# Fitting a Minibinder to a HEPN Domain Protein

A surface that mixes aromatic rings with amides and charges poses two problems at once: a binder must shield the rings from water without stranding the polar groups beside them. Such a site occurs on a HEPN domain protein from Eubacteriales, here paired with a 66-residue, three-helix minibinder. All structures and effects are computed, so prediction rather than experiment decides each outcome.

Target sequence: MTYLDFAENDYKYFMHSYESGYVANNMAANAQNTAEKYLKHLIDQYDHDEQRLDLRTRTLRTHNLSQLMNYLSNEMGMEIPLRVKRDINALNNYYFNARYPGDNSFFVSKDDIEICKEGLDSCRELVLSVDKEMRTKNKEKELISENIPIVEDEEWDI

Starting binder: DEDEDFIAGFEDEEQAEAFFRIAMAMFQAKVKEQGLGLSNPEARAMYDIMMNFYPKMLAYFERKAQ

Predicted starting complex, target first:
């Protein structure tokens, strides 16, 4: 299973709660954790540079969404629109909600949940789009490789 | 340390301070909206979590500056 598989499963649970009108601290924490998995998917799946191994290992441990986006931009050359960066970074503001022991709704409002949904959706849309692009490129490379003749010169004796 | 790992993700102390200021302002607004204060045990618990984070943030950037 990939980070994307886990993120998509968590997204389904977030959206079920969201569509039910649930407002709780745990939803903000869940949105942040889910966005983290989406961004880590791109790093884990598509960064194979051995010289970045140490930096990548440290980066995959983070809970800081800004650090994950900086890695994607600065190390992997991914362009992230400023509006998307802002939407995702807003989820960092709920870091402490994930550490609060309980689901007391007085720490989150409906407006907070809307901010979380916007950030999570922006993150998901970005990651799914990039994942599809990378899978398509990898498939094209695979097909080209399979069509490259491996056979040396052959002579037919007819 | 989970807090220290999170703090390390900020570019500099100014960015981390901005993050903390926003998070604290959001928390204070929520407490005020509910008509509560830090005598409320749940509000106190959240405040204590945030105020445990802040010295770690200061210590991290002090070490980084050395």
């Amino acid at each position: 299973m990939t980070y994307l598989d886990f993120a998509e499963n968590d997204y389904k649970y977030f959206m079920h709660s969201y569509e039910s009108g649930y407002v709780a601290n745990n939803m903000a924490a869940n949105a942040q954790n889910t966005a983290e998995k989406y961004l880590k998917h791109l790093i884990d799946q598509y960064d194979h540079d051995e010289q970045r191994l140490d930096l990548r290992t440290r980066t995959l441990r983070t809970h800081n969404l800004s650090q994950l986006m900086n890695y994607l931009s600065n190390e992997m050359g991914m362009e992230i629109p400023l509006r998307v960066k802002r939407d995702i970074n807003a989820l960092n503001n709920y870091y402490f909600n994930a550490r609060y022991p309980g689901d007391n709704s007085f720490f989150v409002s409906k407006d907070d949940i809307e901010i979380c949904k916007e950030g999570l959706d922006s993150c998901r849309e970005l990651v799914l789009s990039v994942d599809k692009e990378m899978r398509t490129k990898n498939k094209e490379k695979e097909l080209i490789s399979e069509n490259i003749p491996i056979v040396e010169d052959e002579e037919w004796d007819i | 340390d989970e807090d220290e790992d999170f703090i390390a993700g900020f570019e500099d102390e100014e960015q981390a301070e901005a993050f903390f200021r926003i998070a604290m302002a959001m928390f204070q607004a929520k407490v005020k909206e509910q008509g509560l204060g830090l005598s409320n045990p749940e509000a106190r618990a959240m405040y204590d979590i945030m105020m445990n984070f802040y010295p770690k943030m200061l210590a991290y950037f002090e070490r980084k500056a050395q």

Binder helix 1 lies against target His63, Asn64 and Tyr95, while helices 2 and 3 cover target Phe96, Phe106 and Phe107. Each design is compared with the reference, the best binder so far, initially the starting sequence.

## Helix 1 and the Tyr95 region

The predicted effect of D5F with F6V on binding is strongly unfavorable. Binder Asp5 only grazes the target, whereas Phe6 rests against target His63, Asn64, Asn92 and Tyr95. Valine may be too short to span that surface, but the variant cannot be placed reliably, and neither substitution is tested alone.

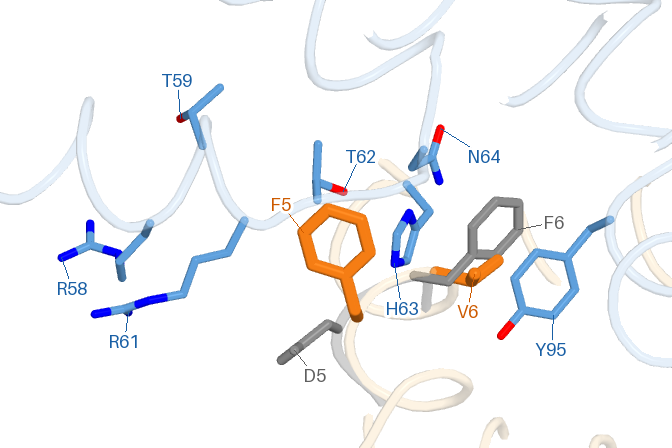
F6V and D5F are overlaid on the reference, with old side chains gray, new ones orange, and target residues, including Thr62, His63 and Tyr95, blue. Each close-up shows one of several predicted models, with close polar atoms joined by dashes; the text goes by what most predictions agree on, which may be fewer bonds.

In the F6L, E42L variant, predicted recognition of the target is much poorer. Leucines replace both the binder's Phe6 ring and its Glu42 carboxylate, which hydrogen-bonds to target Asn104. Leucine offers neither a flat face nor a polar tip, though without a dependable complex this explanation is tentative.

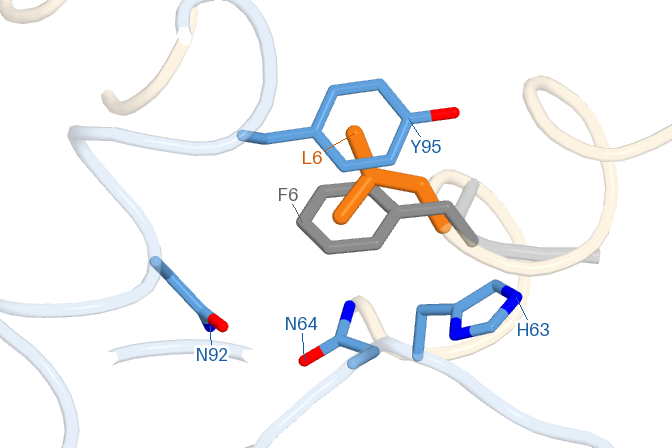
F6L is overlaid on the reference beside target His63, Asn64, Asn92 and Tyr95.

E42Y with F53L is expected to lower affinity. Binder Tyr42 trades the hydrogen bond to target Asn104 for packing against Asn104 and Phe106. Binder Leu53 still reaches target Phe96 but no longer Tyr95, and binder Phe19 and Phe20 lose Tyr95 and Phe96, respectively. Thinner coverage of these rings may outweigh the new contacts.

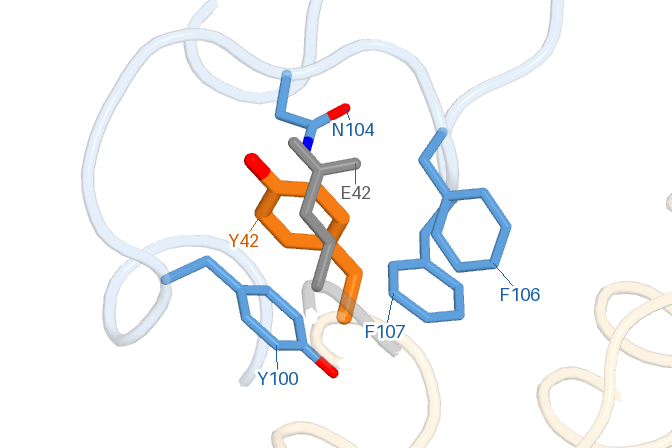
E42Y appears with target Tyr100, Asn104, Phe106 and Phe107.

The F6R, I22E variant shows essentially unchanged binding in the prediction and is not carried forward. Binder Arg6 still lies against target Asn64 and Tyr95, and adds hydrogen bonds to Gln32, Asn92 and the His63 backbone. These may compensate for the missing ring. Binder position 22 only brushes target Asn93, before and after.

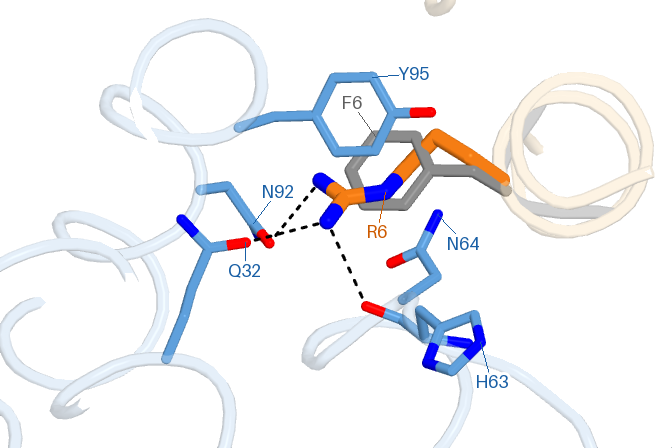
F6R appears with target Gln32, His63, Asn64, Asn92 and Tyr95.

## The surface around Tyr94

For M26F with M46Y, the computed effect on binding is unfavorable. Binder Met26 touches target Asn93 and Tyr94, while binder Met46 fits among target Phe96, Asn97, Tyr100 and Phe107. Rigid rings may fit poorly where flexible chains lie, but the variant's placement is uncertain.

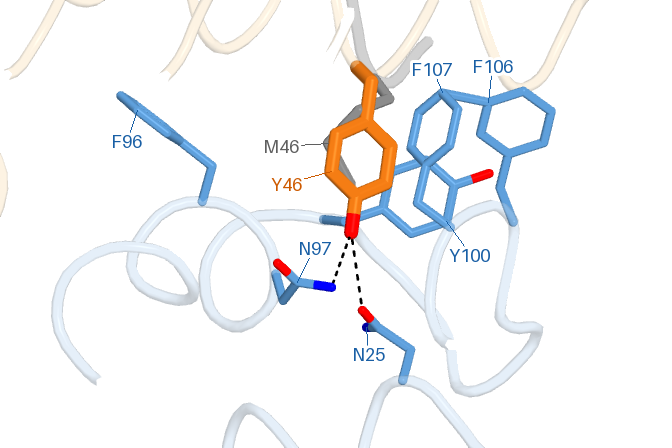
M46Y is shown with target Phe96, Asn97, Tyr100 and Phe107.

In the E2P, A16G, M26R variant, predicted recognition is much better. Binder Arg26 keeps methionine's contact with target Tyr94 while adding a hydrogen bond to the Asn93 backbone and a salt bridge to Asp112. A long chain ending in a positive charge plausibly suits a ring with an acid nearby.

Binder Pro2 gives up glutamate's contacts with target His63 and its salt bridge to Arg99, instead resting on Arg99 and making a backbone hydrogen bond to Tyr95. Binder position 16 makes no persistent contact either way. The gain cannot be assigned to one substitution, and all three enter the new reference.

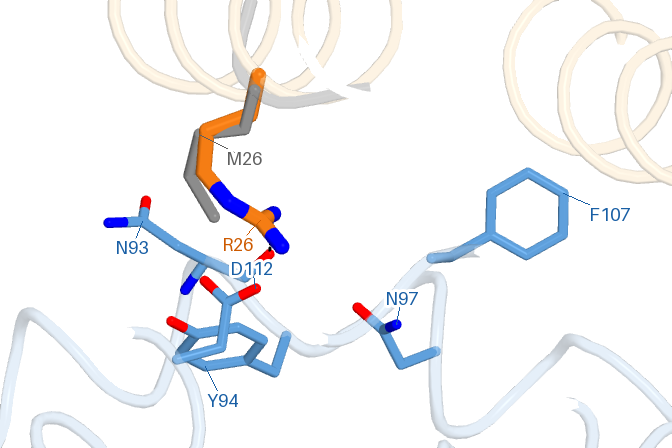
M26R is shown with target Asn93, Tyr94, Phe107 and Asp112.

## The loop from Thr62 to Asn64

P2E, F6K and R26M together are expected to lower affinity sharply. Binder Glu2 regains its salt bridge to target Arg99, but Met26 cannot pair with target Asp112. Binder Lys6 touches target Asn64 and Tyr95 and hydrogen-bonds to Asn92, yet loses His63. Because two substitutions are reversed simultaneously, lysine's own cost is unknown.

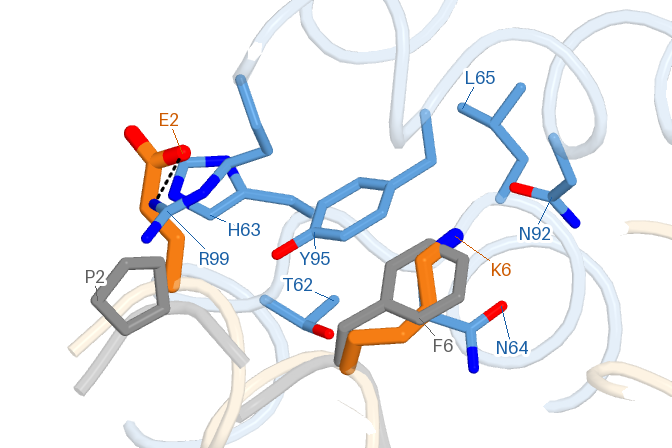
F6K and P2E appear with target His63, Asn64, Asn92, Tyr95 and Arg99.

The D5S, E11D variant shows about the same predicted binding, and the reference stands. Binder Ser5 makes a backbone hydrogen bond to target Thr62, which aspartate only grazes, while binder Phe19 loses target Asn92. Binder position 11 stays marginal, near target Asn70. These small changes may offset one another.

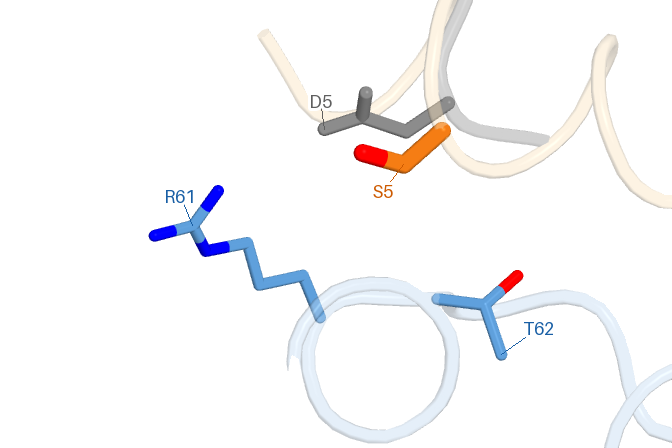
D5S appears with target Arg61 and Thr62.

The modelled effect of F6L, F20I and I22L on binding is strongly unfavorable. The binder gives up two rings, Phe6 against target Tyr95 and Phe20 against target Phe96, whereas its Ile22 has little contact to lose. Reduced aromatic packing is a reasonable inference, although no trustworthy arrangement emerges.

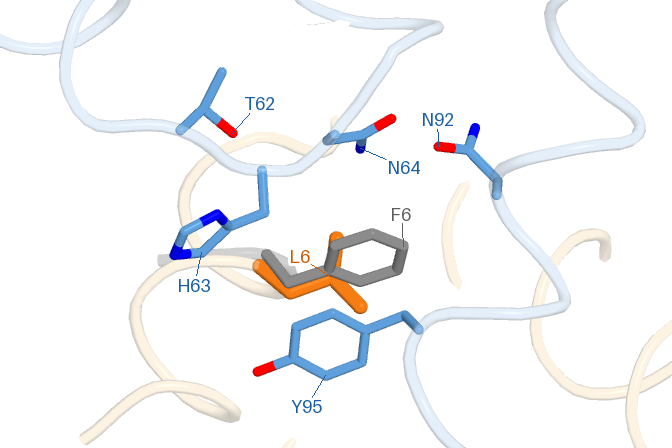
F6L is shown with target Thr62, His63, Asn64, Asn92 and Tyr95.

In the F6M, I49Y variant, computed recognition is much poorer. Binder Met6 retains phenylalanine's partners. Binder Tyr49 keeps target Arg99 and Tyr100, adding Pro101 and a hydrogen bond to the Arg99 backbone. Although binder Arg26 loses target Tyr94, the contacts do not explain so large a decline.

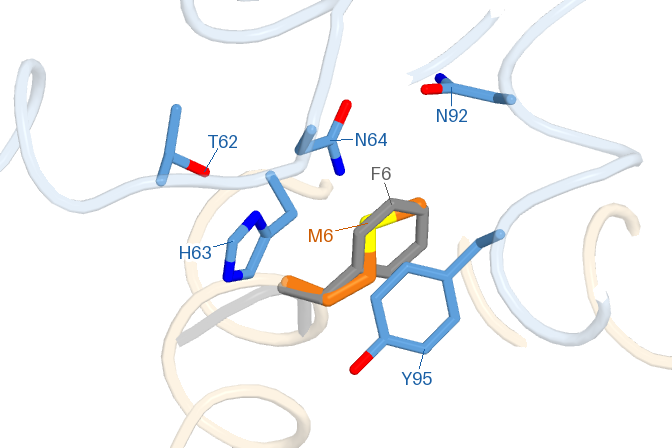
F6M is shown with target His63, Asn64, Asn92 and Tyr95.

## The aromatic face from Phe96 to Phe107

F19W with Q34N is expected to raise affinity. Binder Phe19 touches target Asn92 and Phe96, whereas Trp19 spans Tyr95 and Phe96, and its broader ring may cover that pair better. Binder Asn34 keeps glutamine's contact with target Phe106, while binder Arg26 slips off target Tyr94. Both substitutions join the reference, their separate contributions unresolved.

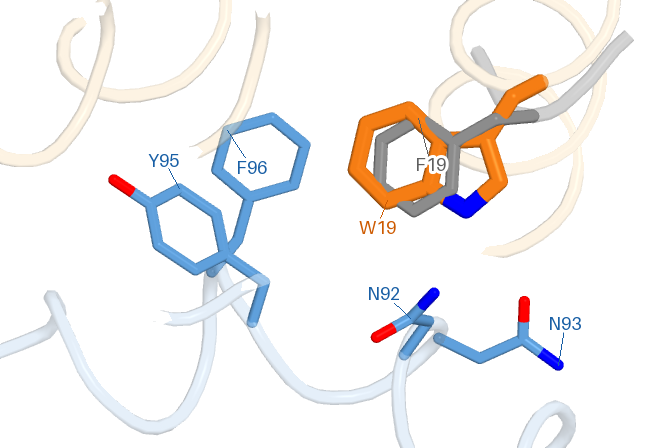
F19W appears with target Asn92, Asn93, Tyr95 and Phe96.

The A23P, K30N variant shows greatly reduced binding in the prediction. Binder Ala23 sits against target Phe96, and binder Lys30 lies along target Phe107 while pairing with Asp112. Proline could distort helix 2, and asparagine lacks lysine's reach and charge. The variant has no reliable placement to check either idea.

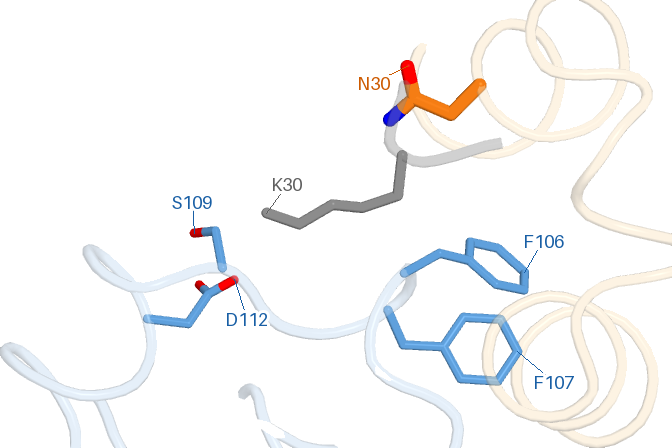
K30N is overlaid on the reference near target Phe107 and Asp112.

For L36F with M46D, the predicted effect on binding is strongly unfavorable. Binder loop position 36 shifts from target Phe106 to Phe107. Binder Asp46 abandons all of methionine's partners for target Ser105 and Phe106, and binder Phe20 and Ala23 lose target Phe96. A carboxylate is costly to bury among rings, which may drive this rearrangement.

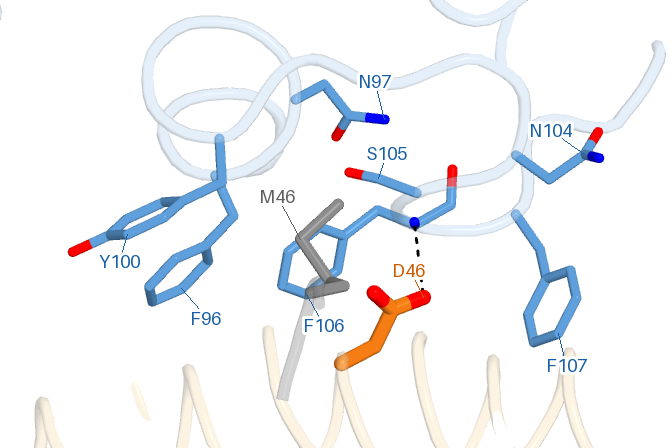
M46D appears with target Phe96, Tyr100, Ser105, Phe106 and Phe107.

In the A23P, K30N, S39D variant, modelled recognition is much poorer. No dependable complex results. Binder Ser39 lies in a loop without lasting target contact, and the two helix 2 substitutions already suffice for a large loss, so little can be learned about S39D.

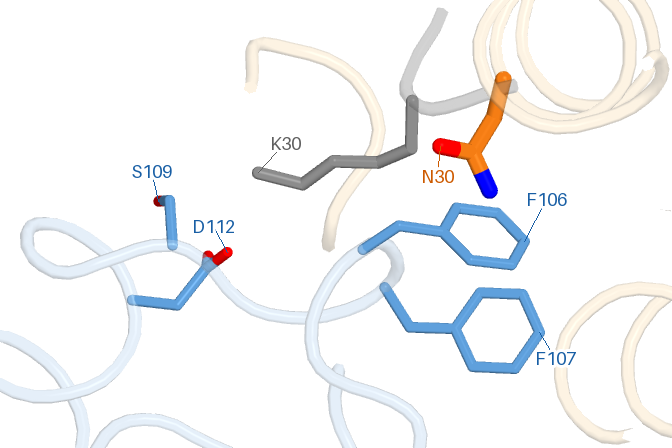
K30N is overlaid on the reference beside target Phe106, Phe107, Ser109 and Asp112.

D5E with M46L is expected to lower affinity sharply. In the current reference, binder Asp5 forms a salt bridge with target Arg61; Glu5 loses it, keeping only the backbone hydrogen bond to Thr62. Binder Leu46 still touches target Phe96, Tyr100 and Phe107 but misses Asn97. Both substitutions preserve chemical character, suggesting that length or shape matters at one or both positions.

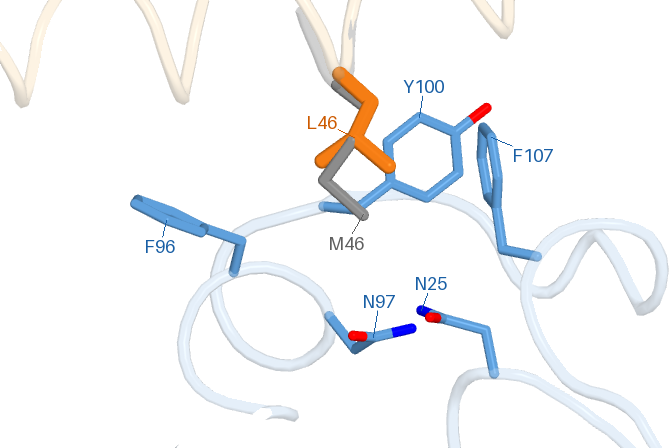
M46L appears with target Phe96, Asn97, Tyr100 and Phe107.

The A23P, K30N, V31A variant shows greatly reduced predicted binding. Binder Val31 only skims target Phe106 in the reference, and the variant's position is uncertain. The recurring proline and asparagine probably mask any effect of shortening the valine.

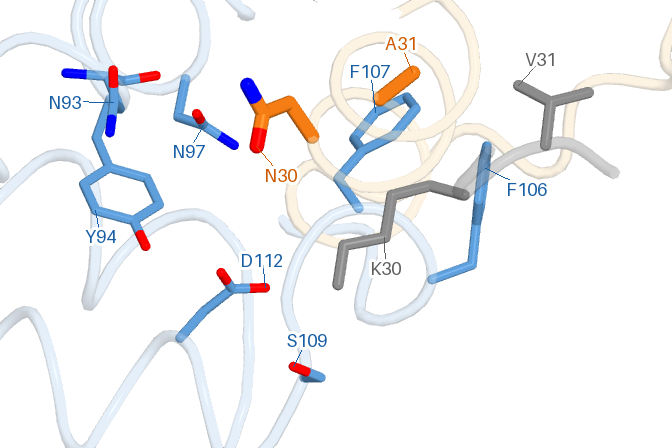
K30N and V31A are overlaid on the reference near target Phe106, Phe107 and Asp112.

## Around Arg61 and Tyr100

The computed effect of D5E, N34Q and N52S on binding is strongly unfavorable. Binder Glu5 again loses target Arg61. Binder Gln34 stays against target Phe106 and adds a hydrogen bond to its backbone, while binder position 52 has no lasting contact either way. The missing salt bridge is a plausible cause, common to both Glu5 designs, but neither isolates it.

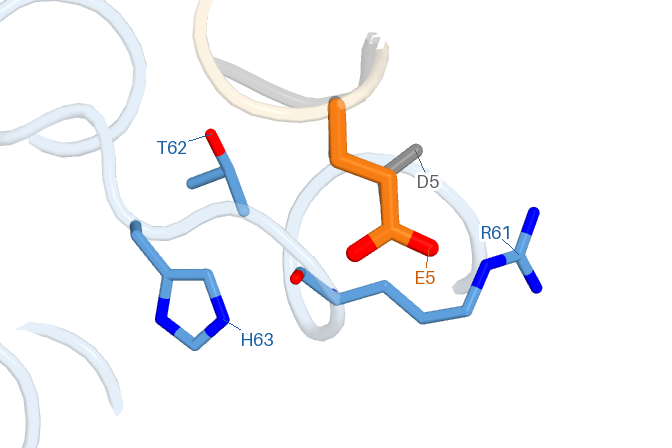
D5E appears with target Arg61, Thr62 and His63.

In the D5W, F10H, M46F variant, predicted recognition is much poorer. Binder Trp5 touches target Arg61 but cannot pair with its charge, and binder loop position 10 still only brushes target Asn64. Binder Phe46 loses target Tyr100, while binder Trp19 leaves target Tyr95 and binder Phe20 and Ala23 leave target Phe96. A rigid ring at position 46 may hold helix 2 away from the surface.

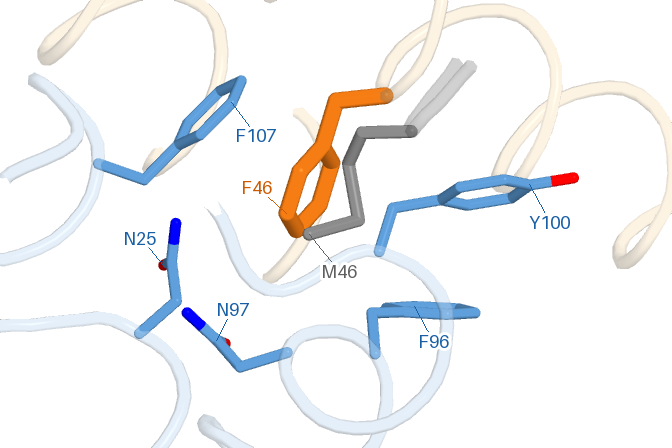
M46F appears with target Phe96, Asn97, Tyr100 and Phe107.

F10I, L36G and I49K together are expected to lower affinity greatly. Binder Phe10 has little target contact, but Gly36 removes the binder side chain resting on target Phe106. Binder Lys49 puts a positive charge where isoleucine lies against target Arg99 and Tyr100. Lost packing and charge repulsion are both plausible, though the complex is too uncertain to confirm either.

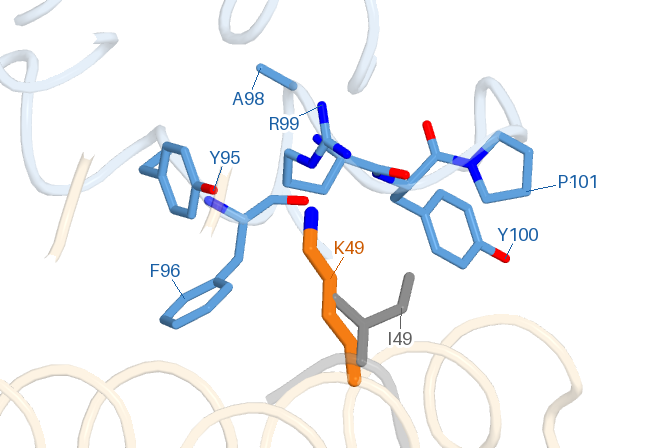
I49K is overlaid on the reference near target Phe96, Arg99, Tyr100 and Pro101.

## The whole interface

The best design carries E2P, A16G, F19W, M26R and Q34N. It has a confidently modelled interface and is predicted to bind far better than the starting sequence.

Final binder: DPDEDFIAGFEDEEQGEAWFRIAMARFQAKVKENGLGLSNPEARAMYDIMMNFYPKMLAYFERKAQ

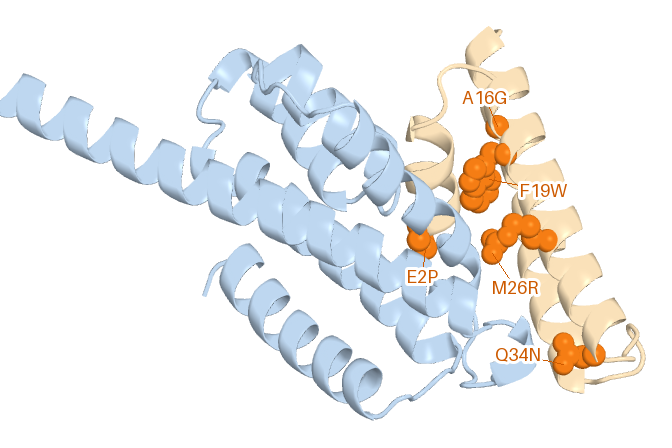
The final complex is shown with the target pale blue, the binder pale orange, and side chains that differ from the start as orange spheres.

The predictions favor a nonpolar center over target Tyr95 and Phe96, built from binder Trp19, Phe20, Ala23, Met50 and Phe53. Flexible, unbranched methionine is preferred at binder position 46, where designs with tyrosine, phenylalanine, leucine or aspartate all fall behind. Binder position 6 favors phenylalanine, although a design with hydrogen-bonding arginine holds level. Binder Phe27, Leu36 and Ile49 extend the nonpolar cover to target Phe107, Phe106 and Tyr100, respectively.

Around this center, the predictions favor matched charges: long, basic side chains at binder positions 26 and 30 for target Asp112, and aspartate at binder position 5 for target Arg61, although serine is tolerated before that salt bridge appears. They disfavor glutamate at position 5, aliphatic replacements for the interface phenylalanines, proline within helix 2 combined with loss of Lys30, and possibly a positive charge beside target Arg99. Because every design changes several residues, each preference at a single position remains an inference.